Q: The target is the response regulator SirA from Gammaproteobacteria: MADRTLDASGLRCPMPLLKTKLELNSMSPGQELEVIATDAGSARDIPAFLELSSHELVRTSEQGGCFTFVIKCGG

The starting binder is a nanobody: EVQLVESGGGLVQAGGSLRLFCAASGFTGPIELMAWLRQAPGKRREWVAYIKRDGNARYADSVRDRFTISRDNAKNTVSLQMNSLKPEDTAIYFCAASLRGGIVVRTEDDPDQHWGQGTQVTVSS

Folding the sequences together gives this model.
Amino acid sequence: MADRTLDASGLRCPMPLLKTKLELNSMSPGQELEVIATDAGSARDIPAFLELSSHELVRTSEQGGCFTFVIKCGG
Amino acid sequence: EVQLVESGGGLVQAGGSLRLFCAASGFTGPIELMAWLRQAPGKRREWVAYIKRDGNARYADSVRDRFTISRDNAKNTVSLQMNSLKPEDTAIYFCAASLRGGIVVRTEDDPDQHWGQGTQVTVSS
Repeated sequence: MADRTLDASGLRCPMPLLKTKLELNSMSPGQELEVIATDAGSARDIPAFLELSSHELVRTSEQGGCFTFVIKCGG
Repeated sequence: EVQLVESGGGLVQAGGSLRLFCAASGFTGPIELMAWLRQAPGKRREWVAYIKRDGNARYADSVRDRFTISRDNAKNTVSLQMNSLKPEDTAIYFCAASLRGGIVVRTEDDPDQHWGQGTQVTVSS
């Protein structure tokens, strides 16, 4: 179970990404964040942001238009 | 002063039911998420179910077909109906209220999330 869960379902771009950034900024390195999103744009943007960051995308899943990301905070 | 008070825990036989109740008071703004979490002996804490202000709810896979969460936004209360209880459901159950769209599962302090003291649920075989 991740250290925090952020439910950004129902929110449109850019809100899921912005909320993901805010949560990660309040976390310590090594902590895990689970993010739930339903917006297709956000499902693209969150991994893209993580590739340019110190954070690690640990796993992703998709089921019925619901996207889940598990992110390890990099600091 | 912000306060969450749980009730409804107890001892129940496997296959039985319990309803947990939590009342939140002292909040000056809307509570975005209300949640139930649990911690079994020797296990890490896990979220069980949460419900957003709009009524949308999510459940952990282990309880999805057995538990039902509901909330009353006017009263800032949340309840958890637990059916078909198993010995594996034995845990301390915590109510949590989050002012954001997220749930802190670990015990680290977060200014936007508040915890109850917990209520014991024991399911005997």

How does it sit?

A: Nothing here has been made or tested; structures and binding outcomes alike are predictions. Numbering runs sequentially along each chain, not by an antibody scheme.

The binder's CDR3 loop lies along the target's N-terminal stretch, its Gly101, Ile103 and Val105 forming backbone hydrogen bonds with target Asp7, Thr5 and Asp3. In CDR2, Tyr50 and Lys52 engage target Asp7, while framework Glu46 and Trp47 rest against target Met1. This design is the baseline until a mutant beats it.

Q: Is it correct that changing binder Val105 to Arg improves on it?

A: No, the mutant is predicted to underperform. Val105 lies against target Asp3 and pairs with its backbone, whereas the mutant has no reliable pose. Arginine might complement that aspartate's charge, but may be too long to fit.

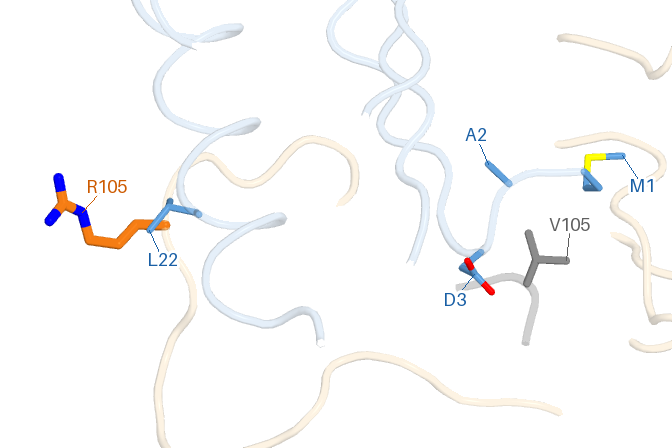
Val105 to Arg, overlaid on the baseline pose near target Met1, Ala2 and Asp3, with the old side chain gray, the new one orange and target residues blue. Dashes in these pictures mark polar contacts in a single prediction; only those that persist from model to model count as bonds in the text.

Q: Does Asn56 to Thr, in CDR2, make the binder stick better?

A: No, predicted binding stays roughly where it was. Neither side chain keeps steady contact with the target, which probably explains the indifference. The baseline stands.

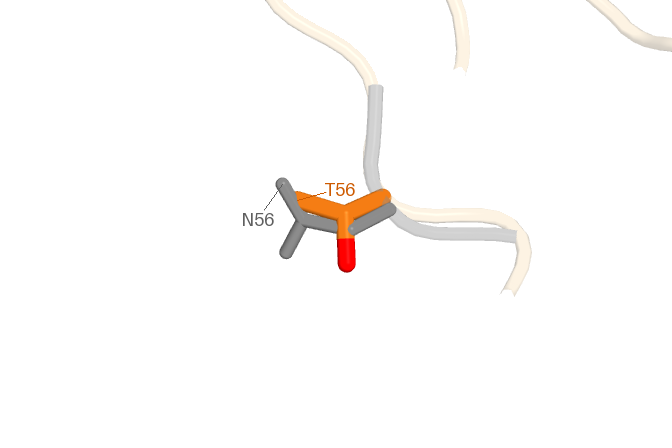
Asn56 to Thr, with no target residue near enough to draw.

Q: How does Val104 to Glu, in CDR3, compare with the baseline?

A: It is expected to bind more weakly. Valine rests against target Arg4, and although glutamate could in principle form a salt bridge there, no dependable pose emerges.

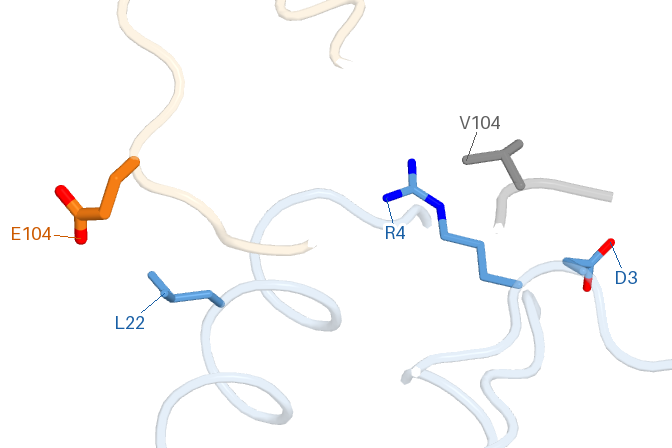
Val104 to Glu, overlaid on the baseline pose near target Asp3, Arg4 and Leu22.

Q: Is binder Ile103 to Glu an upgrade?

A: No, a predicted downgrade. Ile103 pairs with the backbone of target Thr5, and the mutant cannot be placed with confidence. Beta-branched residues favor an extended backbone, so glutamate may support that pairing less well.

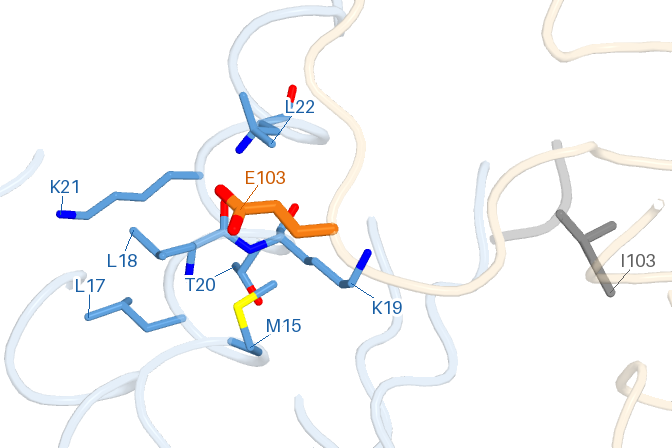
Ile103 to Glu, overlaid on the baseline pose, with target Met15 and Leu17 through Leu22.

Q: Does a binder combining Lys52 to Asn, Asn56 to Thr and Gly101 to Pro outperform the baseline?

A: Yes, by a large predicted margin, and it becomes the baseline. Lys52's salt bridge to target Asp7 and hydrogen bonds to Ser9 disappear, as does Gly101's backbone bond to Asp7. None of the new residues touches the target steadily, but binder Val105 gains packing against target Arg4, and binder Arg106 against Met1 and Ala2.

CDR3's backbone pairing also slips by one residue: Gly102, Val104 and Arg106 now bond to target Asp7, Thr5 and Asp3. This register may fit better, though no single replacement can take the credit.

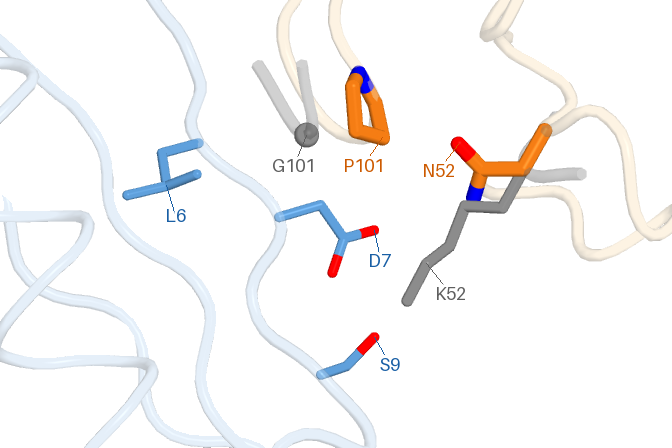
Lys52 to Asn and Gly101 to Pro, with target Leu6, Asp7 and Ser9.

Q: Does Arg106 to Leu help the binder stick?

A: Yes, it improves predicted binding and is carried forward. Leucine gives up arginine's salt bridge to target Asp3 and hydrogen bonds to the Met1 and Ala2 backbone. It still nestles against Met1 and Asp3 and keeps the backbone bond to Asp3, while binder Asp109 gains a salt bridge to target Arg4. A moderately sized nonpolar side chain may suit the neighboring methionine.

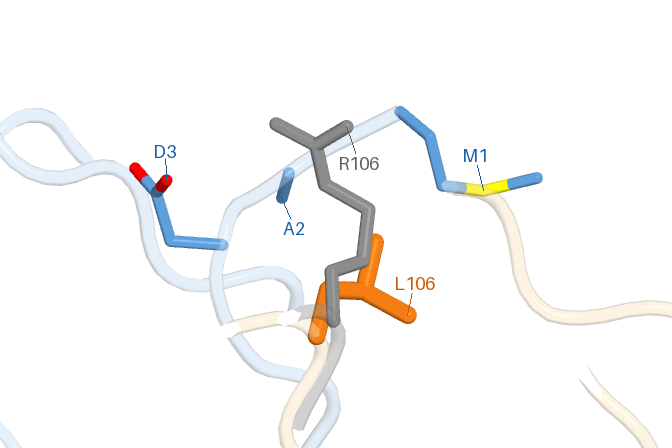
Arg106 to Leu, with target Met1, Ala2 and Asp3.

Q: Describe how a binder with Gly102 to Arg, Val105 to Thr and Leu106 to Asp fares.

A: Its computed binding is far weaker. The original residues contact target Asp7, Arg4, Met1 and Asp3, but the mutant finds no convincing pose. Binder Asp106 might repel target Asp3, though the effects cannot be separated.

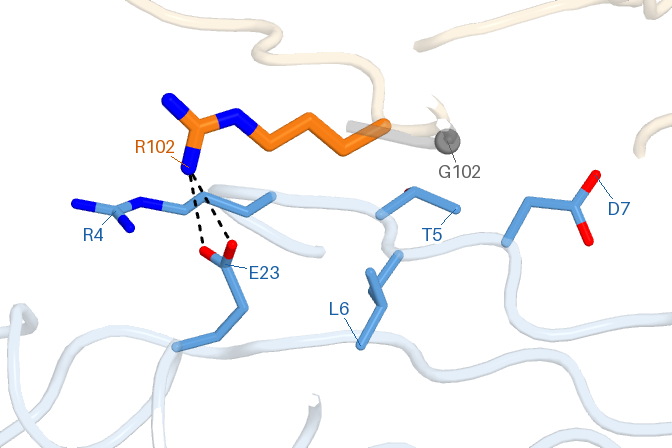
Gly102 to Arg, with target Arg4 through Asp7 and Glu23.

Q: Is binder Leu106 to Lys an upgrade?

A: No, a steep predicted downgrade. Lysine keeps the backbone bond to target Asp3 but leans on Ala2 instead of Met1, and binder Asp109 loses its bridge to target Arg4. Leucine and arginine both reach Met1, so that contact may matter more than charge.

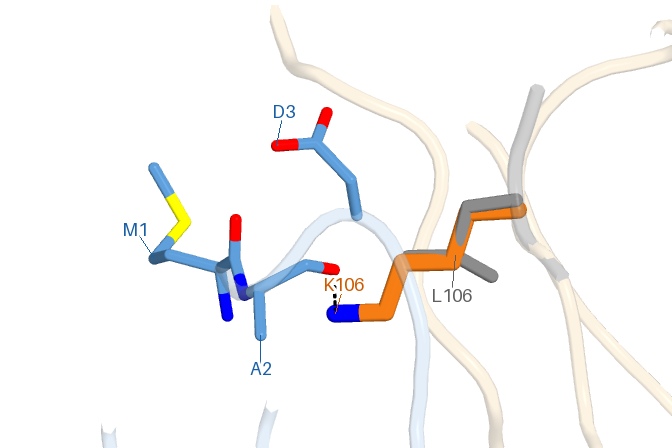
Leu106 to Lys, with target Met1, Ala2 and Asp3.

Q: Is it fair to say that Tyr50 to Arg, in CDR2, beats the baseline?

A: No, it falls far short in the predictions. Tyrosine both lies against and hydrogen-bonds to target Asp7; with arginine, the pose is uncertain. Opposite charge apparently cannot substitute for the ring and its hydroxyl.

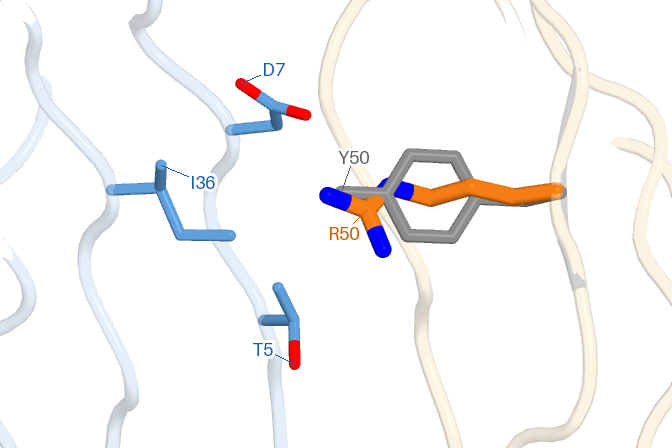
Tyr50 to Arg, overlaid on the baseline pose near target Thr5, Asp7 and Ile36.

Q: Do Tyr50 to Trp, Ile103 to Val and Leu106 to Tyr together make the binder stick better?

A: No, predicted binding is much worse. Trp50 touches target Thr5, Asp7 and Ile36 but lacks the hydrogen bond to Asp7. Position 103 moves from target Leu6 to Glu23, and Tyr106 leaves Met1 and bonds to Thr5. Binder Trp47 loses its hold on both Met1 and Thr5. This mutant alone cannot apportion the blame.

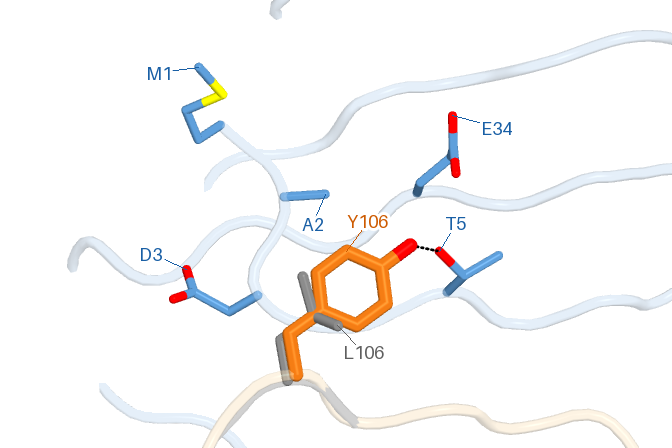
Leu106 to Tyr, with target Met1, Asp3, Thr5 and Glu34.

Q: How does binder Val104 to Glu fare on the present baseline?

A: It is predicted to bind far more weakly. Val104 now pairs with the backbone of target Thr5, and glutamate again leaves no trustworthy pose. Valine's preference for an extended backbone may matter in either register.

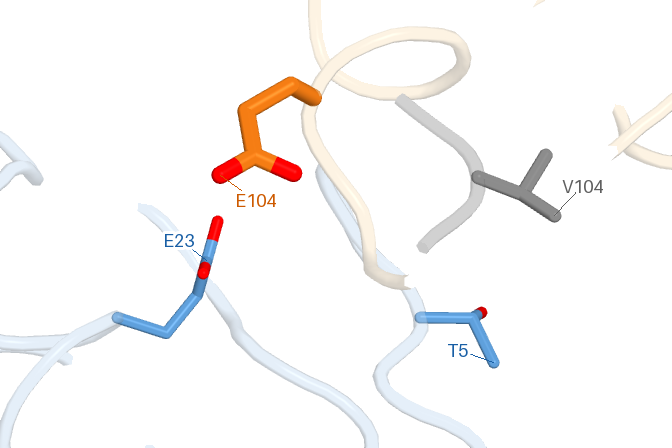
Val104 to Glu, overlaid on the baseline pose near target Thr5 and Glu23.

Q: Is the CDR3 combination of Gly102 to Tyr, Thr107 to Leu and Asp109 to Gln an upgrade?

A: No, a large predicted downgrade. In the baseline, Gly102 bonds to target Asp7, Thr107 only grazes Asp3 and Gln31, and Asp109 bridges to Arg4. The mutant has no settled pose, so its contacts cannot identify the cause.

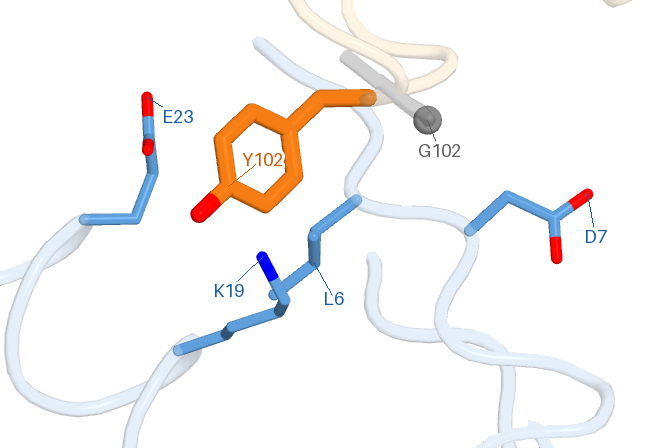
Gly102 to Tyr, overlaid on the baseline pose near target Leu6, Asp7, Lys19 and Glu23.

Q: Does binder Leu106 to Tyr alone outperform the baseline?

A: No, it is expected to underperform badly. Tyrosine keeps the backbone bond to target Asp3 and adds contacts with Ala2, Arg4 and Thr5, but leaves Met1. Binder Trp47 also loses Met1, though binder Arg44 picks it up, and Asp109's salt bridge goes. The ring may be too bulky to preserve the packing around Met1.

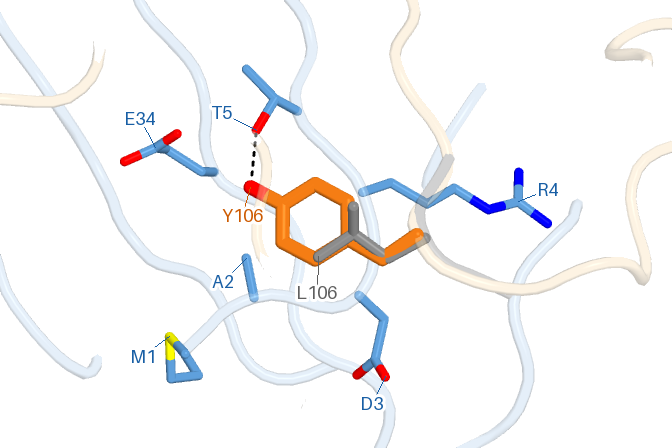
Leu106 to Tyr, with target Met1 through Thr5 and Glu34.

Q: Does Gly102 to Ile strengthen the binder's grip?

A: No, modelled binding gets much worse. Isoleucine contacts target Arg4, Leu6 and Glu23, but the pose shifts and the backbone bond to Asp7 goes. Binder Ile103, Val104 and Val105 lose their respective contacts with target Leu6, Thr5 and Arg4. A side chain here seems to push the loop out of alignment.

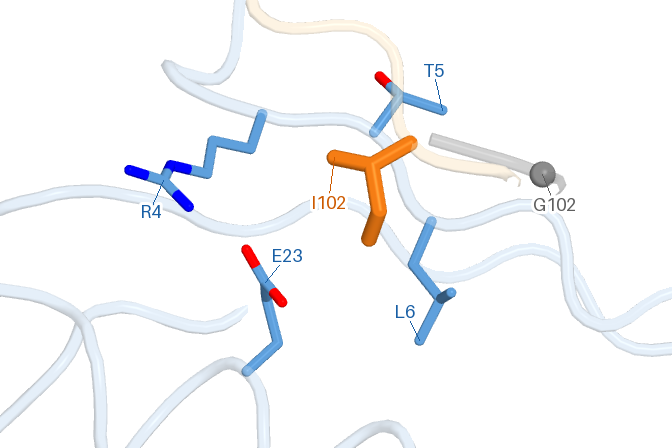
Gly102 to Ile, with the old binder overlaid on the new pose near target Arg4, Thr5, Leu6 and Glu23.

Q: How does binder Ile103 to Val alone compare with the baseline?

A: It is predicted to bind more tightly and becomes the baseline. Isoleucine touches target Leu6, whereas valine sits against Arg4 and Glu23. Binder Val104 gains packing against target Thr5, and binder Asp110 takes over the Arg4 salt bridge from Asp109. The smaller, still beta-branched side chain may let the loop settle more snugly.

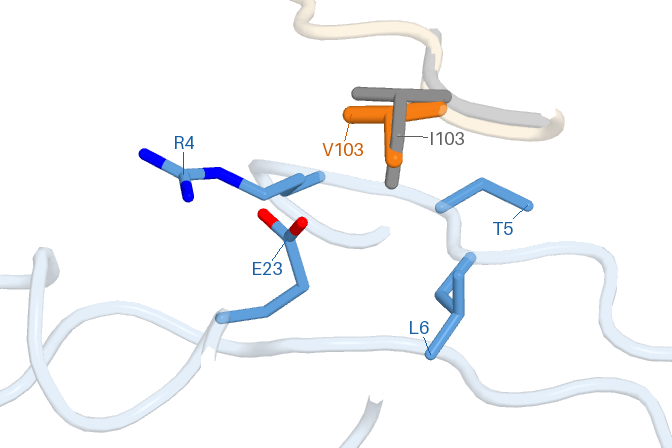
Ile103 to Val, with target Arg4, Thr5, Leu6 and Glu23.

Q: Is binder Gly102 to Asp an upgrade?

A: No, a severe predicted downgrade. Glycine pairs with the backbone of target Asp7, while aspartate yields no reliable pose. Crowding is a plausible cause, perhaps compounded by repulsion from Asp7.

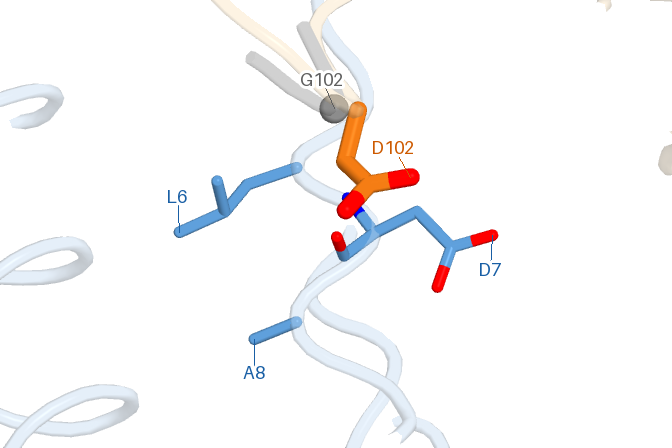
Gly102 to Asp, overlaid on the baseline pose near target Leu6, Asp7 and Ala8.

Q: Is it correct that a binder with Tyr50 to Leu, Gly102 to Arg and Leu106 to Lys beats the baseline?

A: No, its predicted binding is far poorer. Leu50 and Arg102 lack their predecessors' hydrogen bonds to target Asp7, and Lys106 loses Met1 and the backbone bond to Asp3. Arg102 bridges to target Glu23, albeit near the like-charged Arg4, and Lys106 bridges to Asp3. These new salt bridges apparently cannot repay the combined losses.

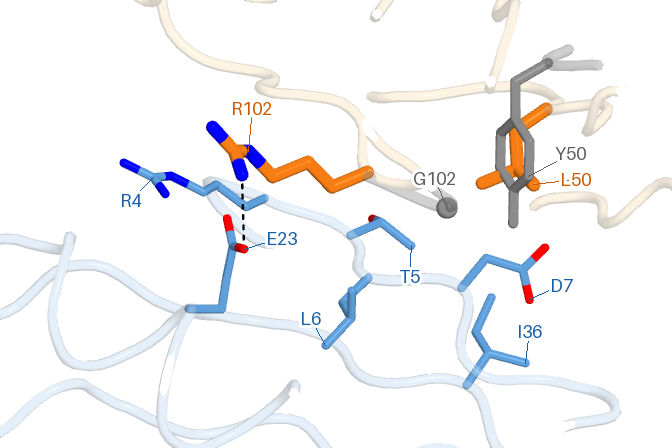
Gly102 to Arg and Tyr50 to Leu, with target Arg4 through Asp7, Glu23 and Ile36.

Q: Does Val103 to Asp make the binder stick better?

A: No, computed binding is much worse. Valine sits against target Arg4 and Glu23, and the mutant cannot be placed reliably. As with glutamate earlier, an acid seems a poor substitute for a branched nonpolar residue here.

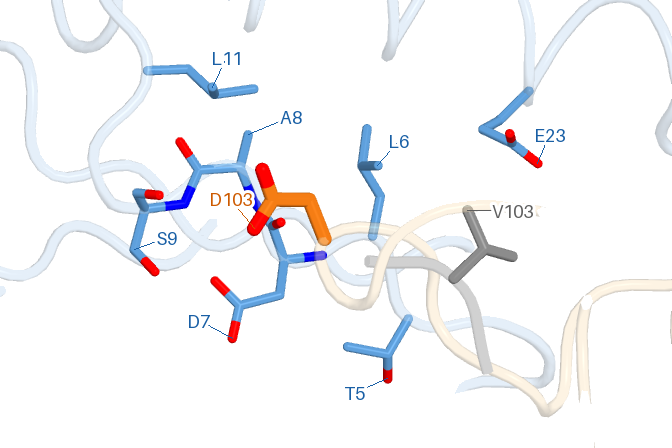
Val103 to Asp, overlaid on the baseline pose near target Thr5 through Ser9 and Glu23.

Q: Which design comes out best overall?

A: The binder carrying Lys52 to Asn, Asn56 to Thr, Gly101 to Pro, Ile103 to Val and Arg106 to Leu. It has a confidently modelled interface and is predicted to bind far better than the start: EVQLVESGGGLVQAGGSLRLFCAASGFTGPIELMAWLRQAPGKRREWVAYINRDGTARYADSVRDRFTISRDNAKNTVSLQMNSLKPEDTAIYFCAASLRPGVVVLTEDDPDQHWGQGTQVTVSS

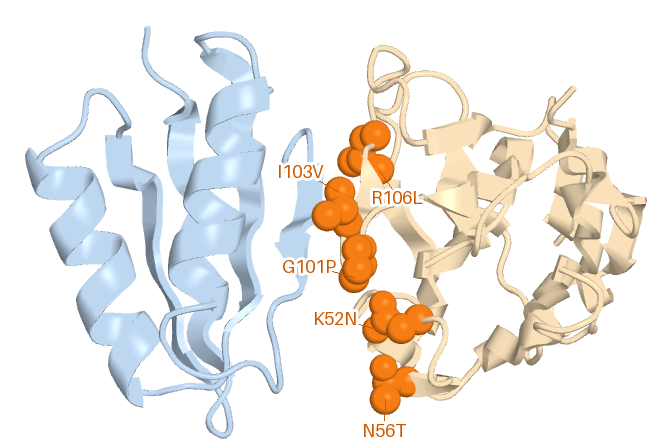
The whole final complex, with the target pale blue, the binder pale orange and side chains that differ from the start as orange spheres.

Q: What does this target want from a binder?

A: The predictions favor a CDR3 that pairs with the backbone of target Asp7, Thr5 and Asp3 through binder positions 102, 104 and 106. They prefer glycine at 102, compact valines at 103 to 105 against target Arg4, Thr5 and Glu23, and leucine at 106 against Met1. Around that core, binder Tyr50 hydrogen-bonds to target Asp7 and binder Trp47 holds Met1 and Thr5. Binder Arg58, Arg100 and Asp110 supply salt bridges to target Asp7, Glu23 and Arg4.

They disfavor a side chain at binder position 102, acids at 103 or 104, arginine at 50 or 105, and lysine or tyrosine at 106. Preserving the backbone pairing and the packing around target Met1 appears to count for more than adding complementary charges.